Antibody variants against phospholipase A2 SSD1043

The target is phospholipase A2 SSD1043 from Scolopendra dehaani.

Target sequence: SLANFFFMTLTAAKRSPQEYDGYGNYCGWGGEGTPVDSIDRCCQVHDNCYGTVNENECGHYIRNVKLIDYDWHMEGTEIVCDPKDDACGRALCKCDKDIIDCFNENDKDYNPEYNKVIG

Starting Fv, with heavy (HC) and light (LC) chains each numbered sequentially: VH: QVQLVQSGAEVKKPGASVKVSCKASGYTSTINFINWMRQAPGQGLEWMGWIYLDSGFKTYADKFQGRVTFTLDTSISTAYMELSRLRSDDTAVYYCARMSPVLDQGLPWVDIWGQGTLVTVSS VL: DVVMTQSPLSLPVTLGQPASISCRSSQSLLSSNGTDRLHWYLQKPGQSPQLLIYLGSKRYSGVPDRFSGSGSGTDFTLKISRVEAEDVGVYYCMQSKPVSFTFGQGTKLEIK

The two are predicted to dock like this:
């Protein structure tokens, strides 16, 4: 769920969740156009990940995938998805893990001027 | 020491709204989330949701969706809970409580509670 | 939704004797890293709840060692080795499985 993603970001990302929310063209709700940098590309990939998972692993759910909860924990600095979740939960967790790993790998490219909320 | 001090008791009529405040003091840098709970007279505790203090990101329990709103005034270290369209079964003591997930990496609990605010809804 | 069920709901105890309170969850509260997302609170008469035990078995600061938590997954127990007068009140378990909290119904402990 979005709340799972929020806690995961608080725990594992180099920056606070609000530093990513509203960043570039893709970080936040919806998005179109060319990503402004590598951070924004992380968000584009994540949006596409949710779209794919919504049609496949979560296709049997009548609920919005952003409301479907999953379990996860940290092993050192690594985000670990719970292997005992169903296929939908595991896939959503991986979408969220991958964007946070992407954010951390590309942190040097973060530009606060692209954050439409913080500036 | 962290303390949460809530606003005083209120009496409301059905259909009205109530706004309860929760002011933080002490080591407020250890307060990242505020939870809201309520307890009807002679009954158990019921979780209403939480709000993250840095961004205002919030989650409401399903039962309260559409009737409850959490807000912040960070300039005075105060969180608010507003419950609308009050009914007589909303009569309860309302509590705020601290949660800090950064202490144990995503495994939250509440540890510091406010003193409670009695809200009485009667015609 | 996670349902938390406590038993007994009323627990009269002789002063100085042990007490045991059960909490059962409709879903496993065990995280994949081996910690249980189950916590115990005491609400003394006229007071706000106070934390006793967190993460299944860890005692919160200032809680006497006569209080202990045990169990895992779906079945949990709070034990008081020797009940004292100040232990009177209502005991609640609470689950914190992701993003939402649910309390048990409460167990009222009172001295016979």
């Amino acid at each position: 769920s979005l709340a799972n993603f929020f806690f995961m970001t608080l725990t594992a990302a180099k920056r606070s969740p609000q530093e990513y929310d509203g960043y570039g063209n893709y970080c936040g709700w919806g998005g179109e156009g060319t990503p402004v940098d590598s951070i924004d590309r992380c968000c584009q990939v994540h949006d596409n990940c949710y779209g794919t998972v919504n049609e496949n692993e979560c296709g049997h759910y009548i609920r919005n995938v952003k409301l479907i909860d999953y379990d996860w924990h940290m092993e050192g600095t690594e985000i670990v998805c719970d292997p005992k979740d169903d296929a939908c939960g595991r896939a959503l967790c991986k979408c969220d893990k991958d964007i946070i790993d992407c954010f951390n790998e590309n942190d040097k490219d973060y530009n606060p001027e692209y954050n439409k909320v913080i500036g | 020491q962290v303390q949460l001090v809530q606003s005083g008791a209120e009496v409301k009529k059905p259909g009205a709204s109530v706004k309860v405040s929760c002011k933080a003091s002490g080591y407020t840098s250890t307060i990242n989330f505020i939870n809201w709970m309520r307890q009807a007279p002679g009954q158990g505790l019921e979780w209403m949701g939480w709000i993250y203090l840095d961004s205002g990101f919030k989650t409401y329990a399903d039962k309260f969706q559409g009737r409850v709103t959490f807000t912040l005034d960070t300039s005075i270290s105060t969180a608010y809970m507003e419950l609308s369209r009050l009914r007589s079964d909303d009569t309860a003591v309302y509590y705020c409580a601290r949660m800090s997930p950064v202490l144990d990496q995503g495994l939250p609990w509440v540890d510091i509670w406010g003193q409670g605010t009695l809200v009485t809804v009667s015609s | 939704d996670v349902v938390m069920t406590q038993s007994p709901l009323s627990l009269p105890v002789t002063l100085g004797q042990p007490a045991s309170i059960s909490c059962r969850s409709s879903q496993s509260l065990l995280s994949s890293n081996g910690t249980d997302r189950l916590h115990w609170y005491l609400q003394k008469p006229g007071q706000s709840p106070q934390l006793l035990i967190y993460l299944g078995s860890k005692r919160y600061s200032g809680v006497p060692d006569r209080f202990s938590g045990s169990g895992s997954g779906t079945d949990f127990t709070l034990k008081i080795s020797r009940v004292e007068a100040e232990d009177v009140g209502v005991y609640y378990c609470m689950q914190s499985k992701p993003v939402s909290f649910t309390f048990g119904q409460g167990t009222k402990l009172e001295i016979k």

All structures and binding effects here are computed rather than measured, so treat them as plausible estimates.

1. Q: LC S32, in CDR-L1, hydrogen-bonds to target H73. What does S to V at position 32 do? A: The substitution is predicted to be neutral. Valine rests against target H73 and D82, while HC L103 gains contact with target F7. The added packing may offset the lost hydrogen bond. The starting design remains the current lead.

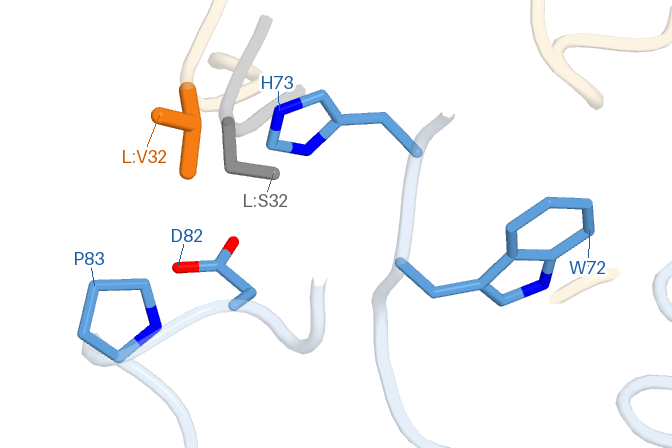
S to V at LC position 32, with the old side chain gray, the new one orange, and target W72, H73, D82 and P83 blue. Each close-up shows one of several predicted models, with close polar atoms joined by dashes; the description keeps to bonds found in a majority of the models.

2. Q: Next door, LC N33 lies against target H73. How does N to G at position 33 fare? A: The modelled interaction gets stronger, and this variant becomes the current lead. Glycine only grazes H73, but LC S32 gains hydrogen bonds to target D71 and the W72 backbone, and HC Q105 gains one to the target M74 backbone. Removing the side chain probably lets the loops settle against this target strand.

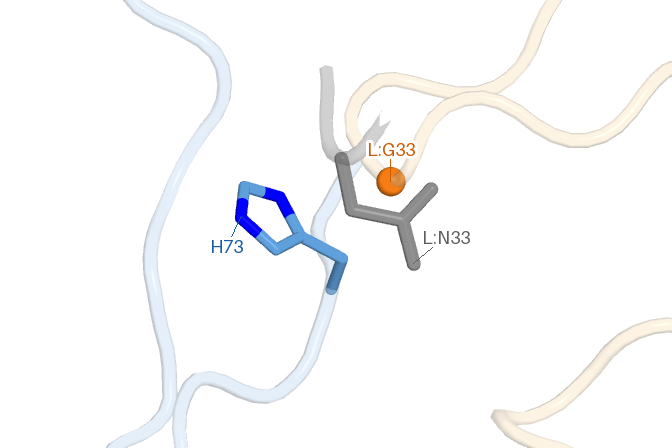
N to G at LC position 33, beside target H73.

3. Q: HC W50, in CDR-H2, contacts F6 and F7 on a target helix. What follows from W to Y at position 50? A: This step is predicted to improve binding and is carried forward. Tyrosine keeps only the F7 contact, while HC F57 picks up target A3. The smaller ring may give neighboring side chains room to fit around the helix.

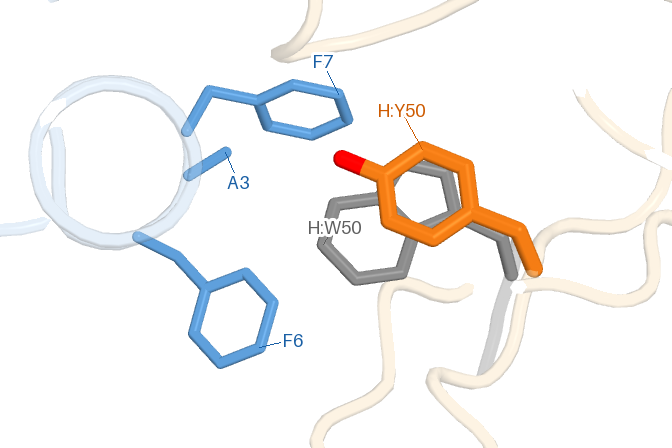
W to Y at HC position 50, with target A3, F6 and F7.

4. Q: Also in CDR-H2, HC D54 brushes target Q18, and HC F57 covers target L2, A3 and F6. What if D to Y at position 54 accompanies F to L at position 57? A: The modelled interaction gets much weaker, so neither is kept. Tyrosine leans on Q18, but leucine reaches only F6. Reduced coverage of the nonpolar helix surface is a plausible cause, although the two effects cannot be separated.

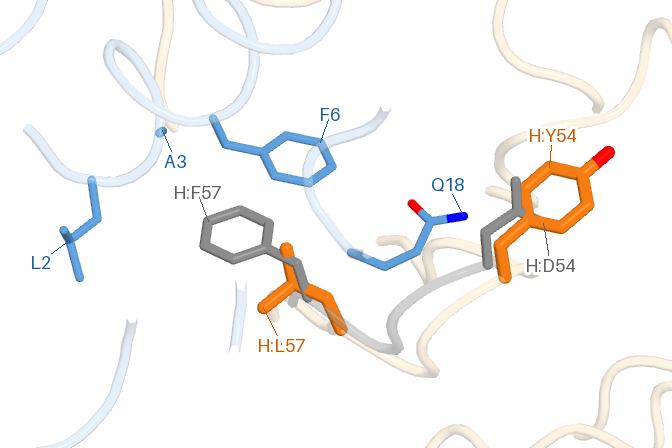
D to Y at HC position 54 and F to L at HC position 57, with target L2, A3, F6 and Q18.

5. Q: HC F33, in CDR-H1, sits against target F6, F7 and L10. What is the effect of F to H at position 33? A: It is predicted to be strongly deleterious, and the current lead stands. Histidine makes only glancing contact with F7 and L10. Although aromatic, it is smaller and more polar, which likely suits this hydrophobic patch poorly.

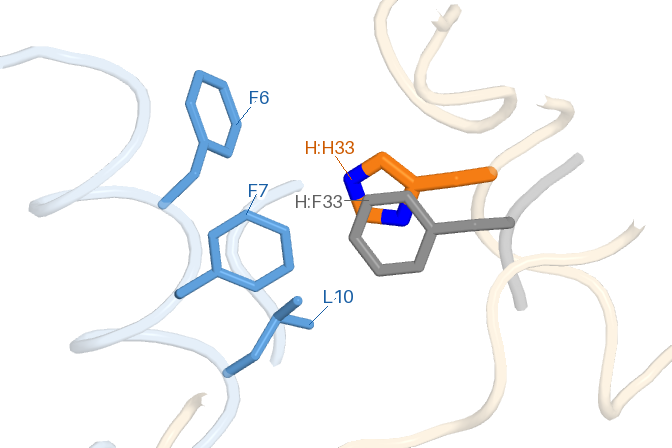
F to H at HC position 33, with target F6, F7 and L10.

6. Q: In the current lead, LC V99 of CDR-L3 touches D69 in a target loop. How does V to S at position 99 compare? A: Predicted binding is essentially unchanged, and valine stays. Serine hydrogen-bonds to D69, apparently an even trade for the packing, perhaps because both polar groups must give up bonds to water.

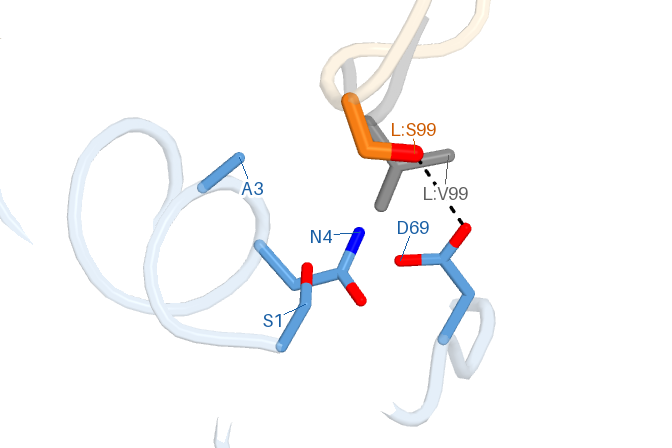
V to S at LC position 99, with target S1, A3, N4 and D69.

7. Q: The adjacent LC P98 rests on target A3 and F7. What happens with P to V at position 98? A: The substitution is predicted to impair binding severely and is dropped. The variant cannot be placed reliably on the target, so its contacts offer no explanation. Proline's constrained backbone may hold CDR-L3 in a shape that valine does not maintain.

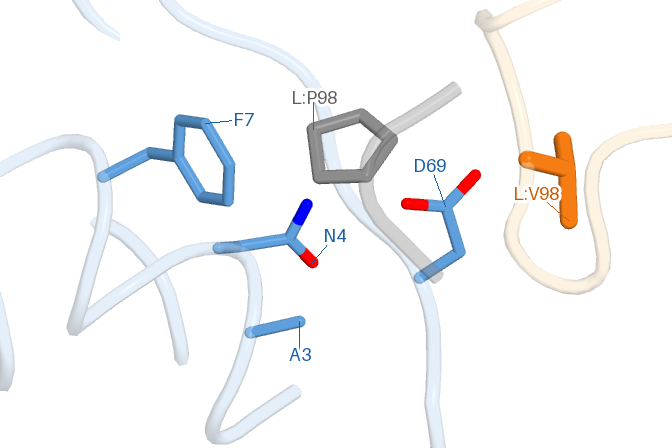
P to V at LC position 98, overlaid on the earlier design's pose, with target A3, N4, F7 and D69.

8. Q: HC Q105, in CDR-H3, lies along target M74 and hydrogen-bonds to its backbone. What does Q to S at position 105 bring? A: A much weaker modelled interaction, so glutamine is retained. Serine merely skims target W72. It can form hydrogen bonds too, but is probably too short to reach the M74 backbone.

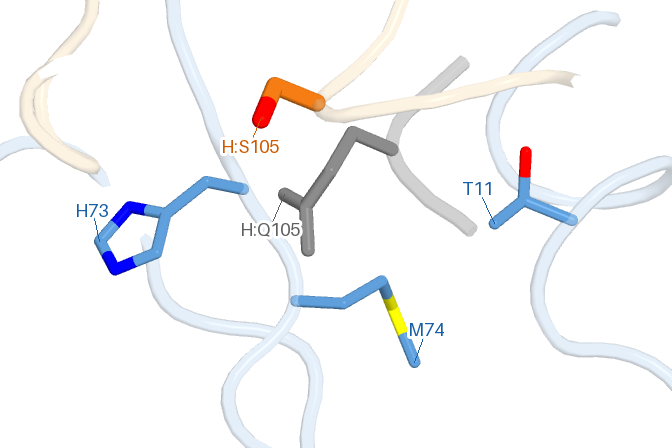
Q to S at HC position 105, with target T11, H73 and M74.

9. Q: HC F57 spans target L2, A3 and F6. How does F to D at position 57 turn out? A: This step is predicted to be highly deleterious and is set aside. No dependable binding arrangement emerges, leaving the new contacts unknown. A short, charged side chain is presumably a poor match for the nonpolar surface that the ring covers.

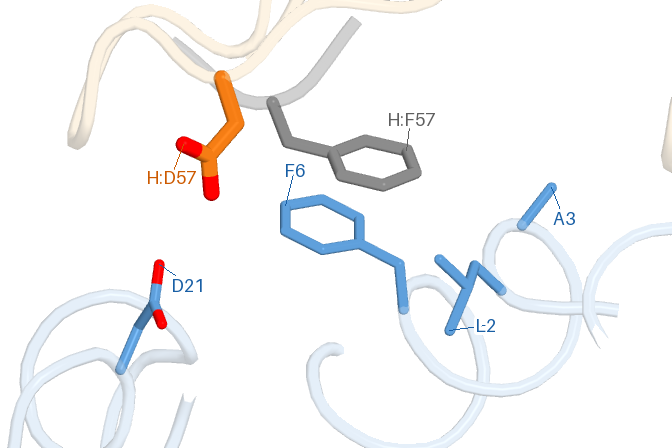
F to D at HC position 57, overlaid on the earlier design's pose, with target L2, A3, F6 and D21.

10. Q: LC G33 has only faint contact with target H73. What comes of G to R at position 33? A: The modelled interaction gets weaker, and glycine stays. Arginine presses against H73, as asparagine does in the starting design. Both fare worse than glycine, suggesting that close approach or backbone flexibility matters more here than side-chain contact.

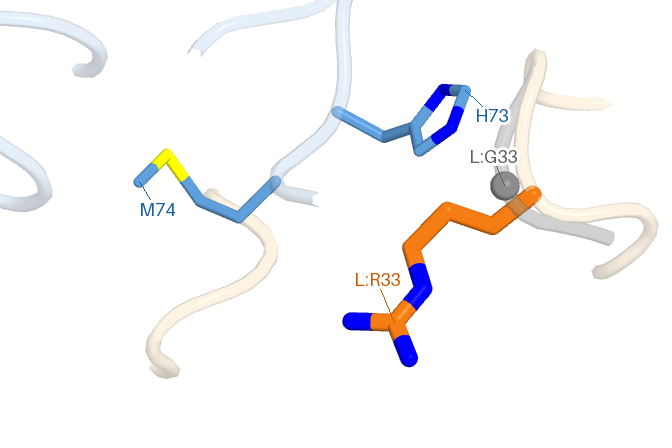
G to R at LC position 33, with target H73 and M74.

11. Q: HC F33 meets target F6, F7 and L10, while HC Y50 meets target F7. What results from F to N at position 33 together with Y to F at position 50? A: The pair is predicted to impair binding and is not adopted. HC F50 still touches F7, but HC N33 has no persistent contact, and LC P98 loses target A3. Step 5 makes position 33 the likelier cause, though neither substitution is tested alone.

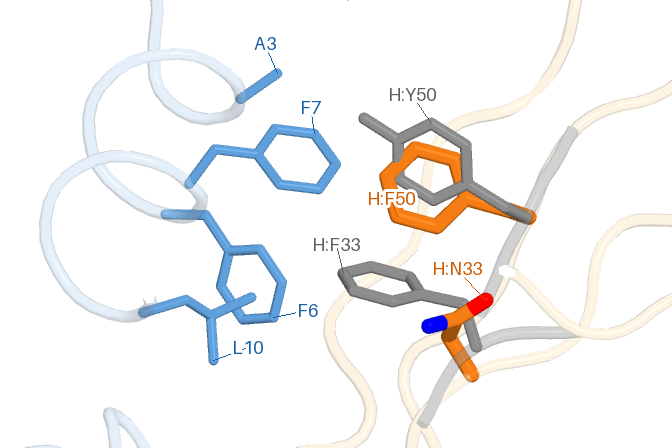
F to N at HC position 33 and Y to F at HC position 50, with target A3, F6, F7 and L10.

12. Q: HC Y52, in CDR-H2, nestles against target F6 and L10. Where does Y to D at position 52 leave the design? A: The modelled interaction becomes far weaker, so the current lead is unchanged. The complex is too uncertain for its contacts to be read. Replacing an aromatic ring with a charge beside hydrophobic residues is the likely problem.

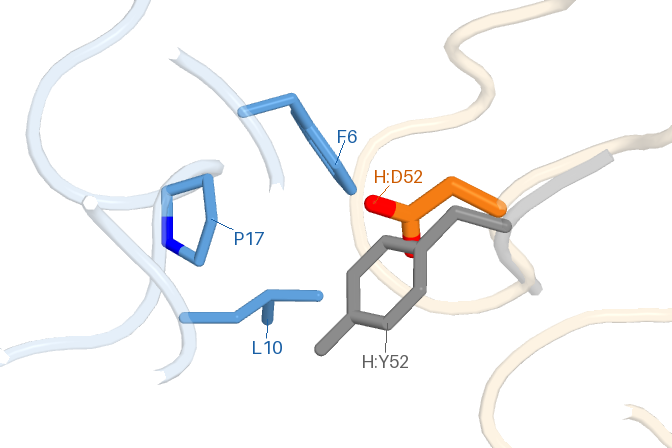
Y to D at HC position 52, overlaid on the earlier design's pose, with target F6, L10 and P17.

13. Q: HC V102, in CDR-H3, has no consistent target contact, and LC K97, in CDR-L3, just reaches target D69. What about V to I at HC position 102 with K to R at LC position 97? A: Together they are predicted to be beneficial, and both enter the current lead. Isoleucine contacts target F7 and L10, and arginine forms a salt bridge with D69. The extra nonpolar reach, the charge pairing or both could be responsible.

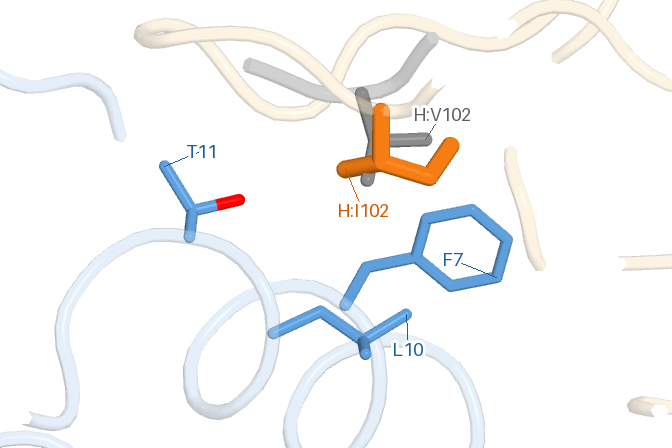
V to I at HC position 102, with target F7, L10 and T11.

14. Q: LC R97 now pairs with the negative charge of target D69. What does R to V at position 97 do? A: It is predicted to impair binding, so arginine remains. Valine makes no lasting contact, and the antibody shifts on the target. HC L107 gains target A3 and F7, and LC S31 gains target D69, while HC Y52 loses target F6 and HC F57 loses target L2 and A3. The salt bridge may therefore help set the antibody's orientation.

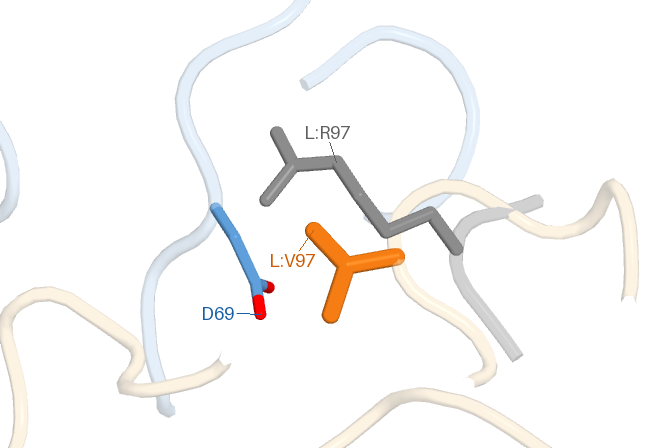
R to V at LC position 97, with the old binder overlaid on the new pose, beside target D69.

The best design overall comes from step 13, with a far stronger modelled interaction than the start. It carries W to Y at HC position 50, V to I at HC position 102, N to G at LC position 33 and K to R at LC position 97.

Final sequence: VH: QVQLVQSGAEVKKPGASVKVSCKASGYTSTINFINWMRQAPGQGLEWMGYIYLDSGFKTYADKFQGRVTFTLDTSISTAYMELSRLRSDDTAVYYCARMSPILDQGLPWVDIWGQGTLVTVSS VL: DVVMTQSPLSLPVTLGQPASISCRSSQSLLSSGGTDRLHWYLQKPGQSPQLLIYLGSKRYSGVPDRFSGSGSGTDFTLKISRVEAEDVGVYYCMQSRPVSFTFGQGTKLEIK

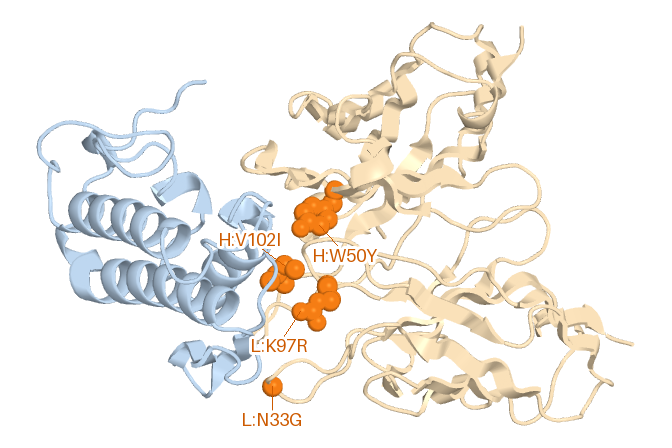
The whole final complex, with the target pale blue, the binder pale orange and side chains that differ from the start as orange spheres.

For this target, the predictions favor a nonpolar, largely aromatic cover over the helix bearing L2, A3, F6, F7 and L10. HC F33, Y52 and F57 supply rings, joined by HC M99, I102 and P108 and by LC P98. At HC position 50, tyrosine is preferred to the bulkier tryptophan.

Along target D69 to M74, they favor polar partners: LC R97 and R37 for salt bridges with target D69 and D71, the long amide of HC Q105 for the target M74 backbone, and glycine at LC position 33 beside the hydrogen-bonding LC S32. Serine and valine perform similarly where compared at LC positions 32 and 99.

The predictions argue against small polar or charged replacements for the rings at HC positions 33, 52 and 57, larger residues at LC position 33, shortening HC Q105, and valine in place of LC R97 or P98.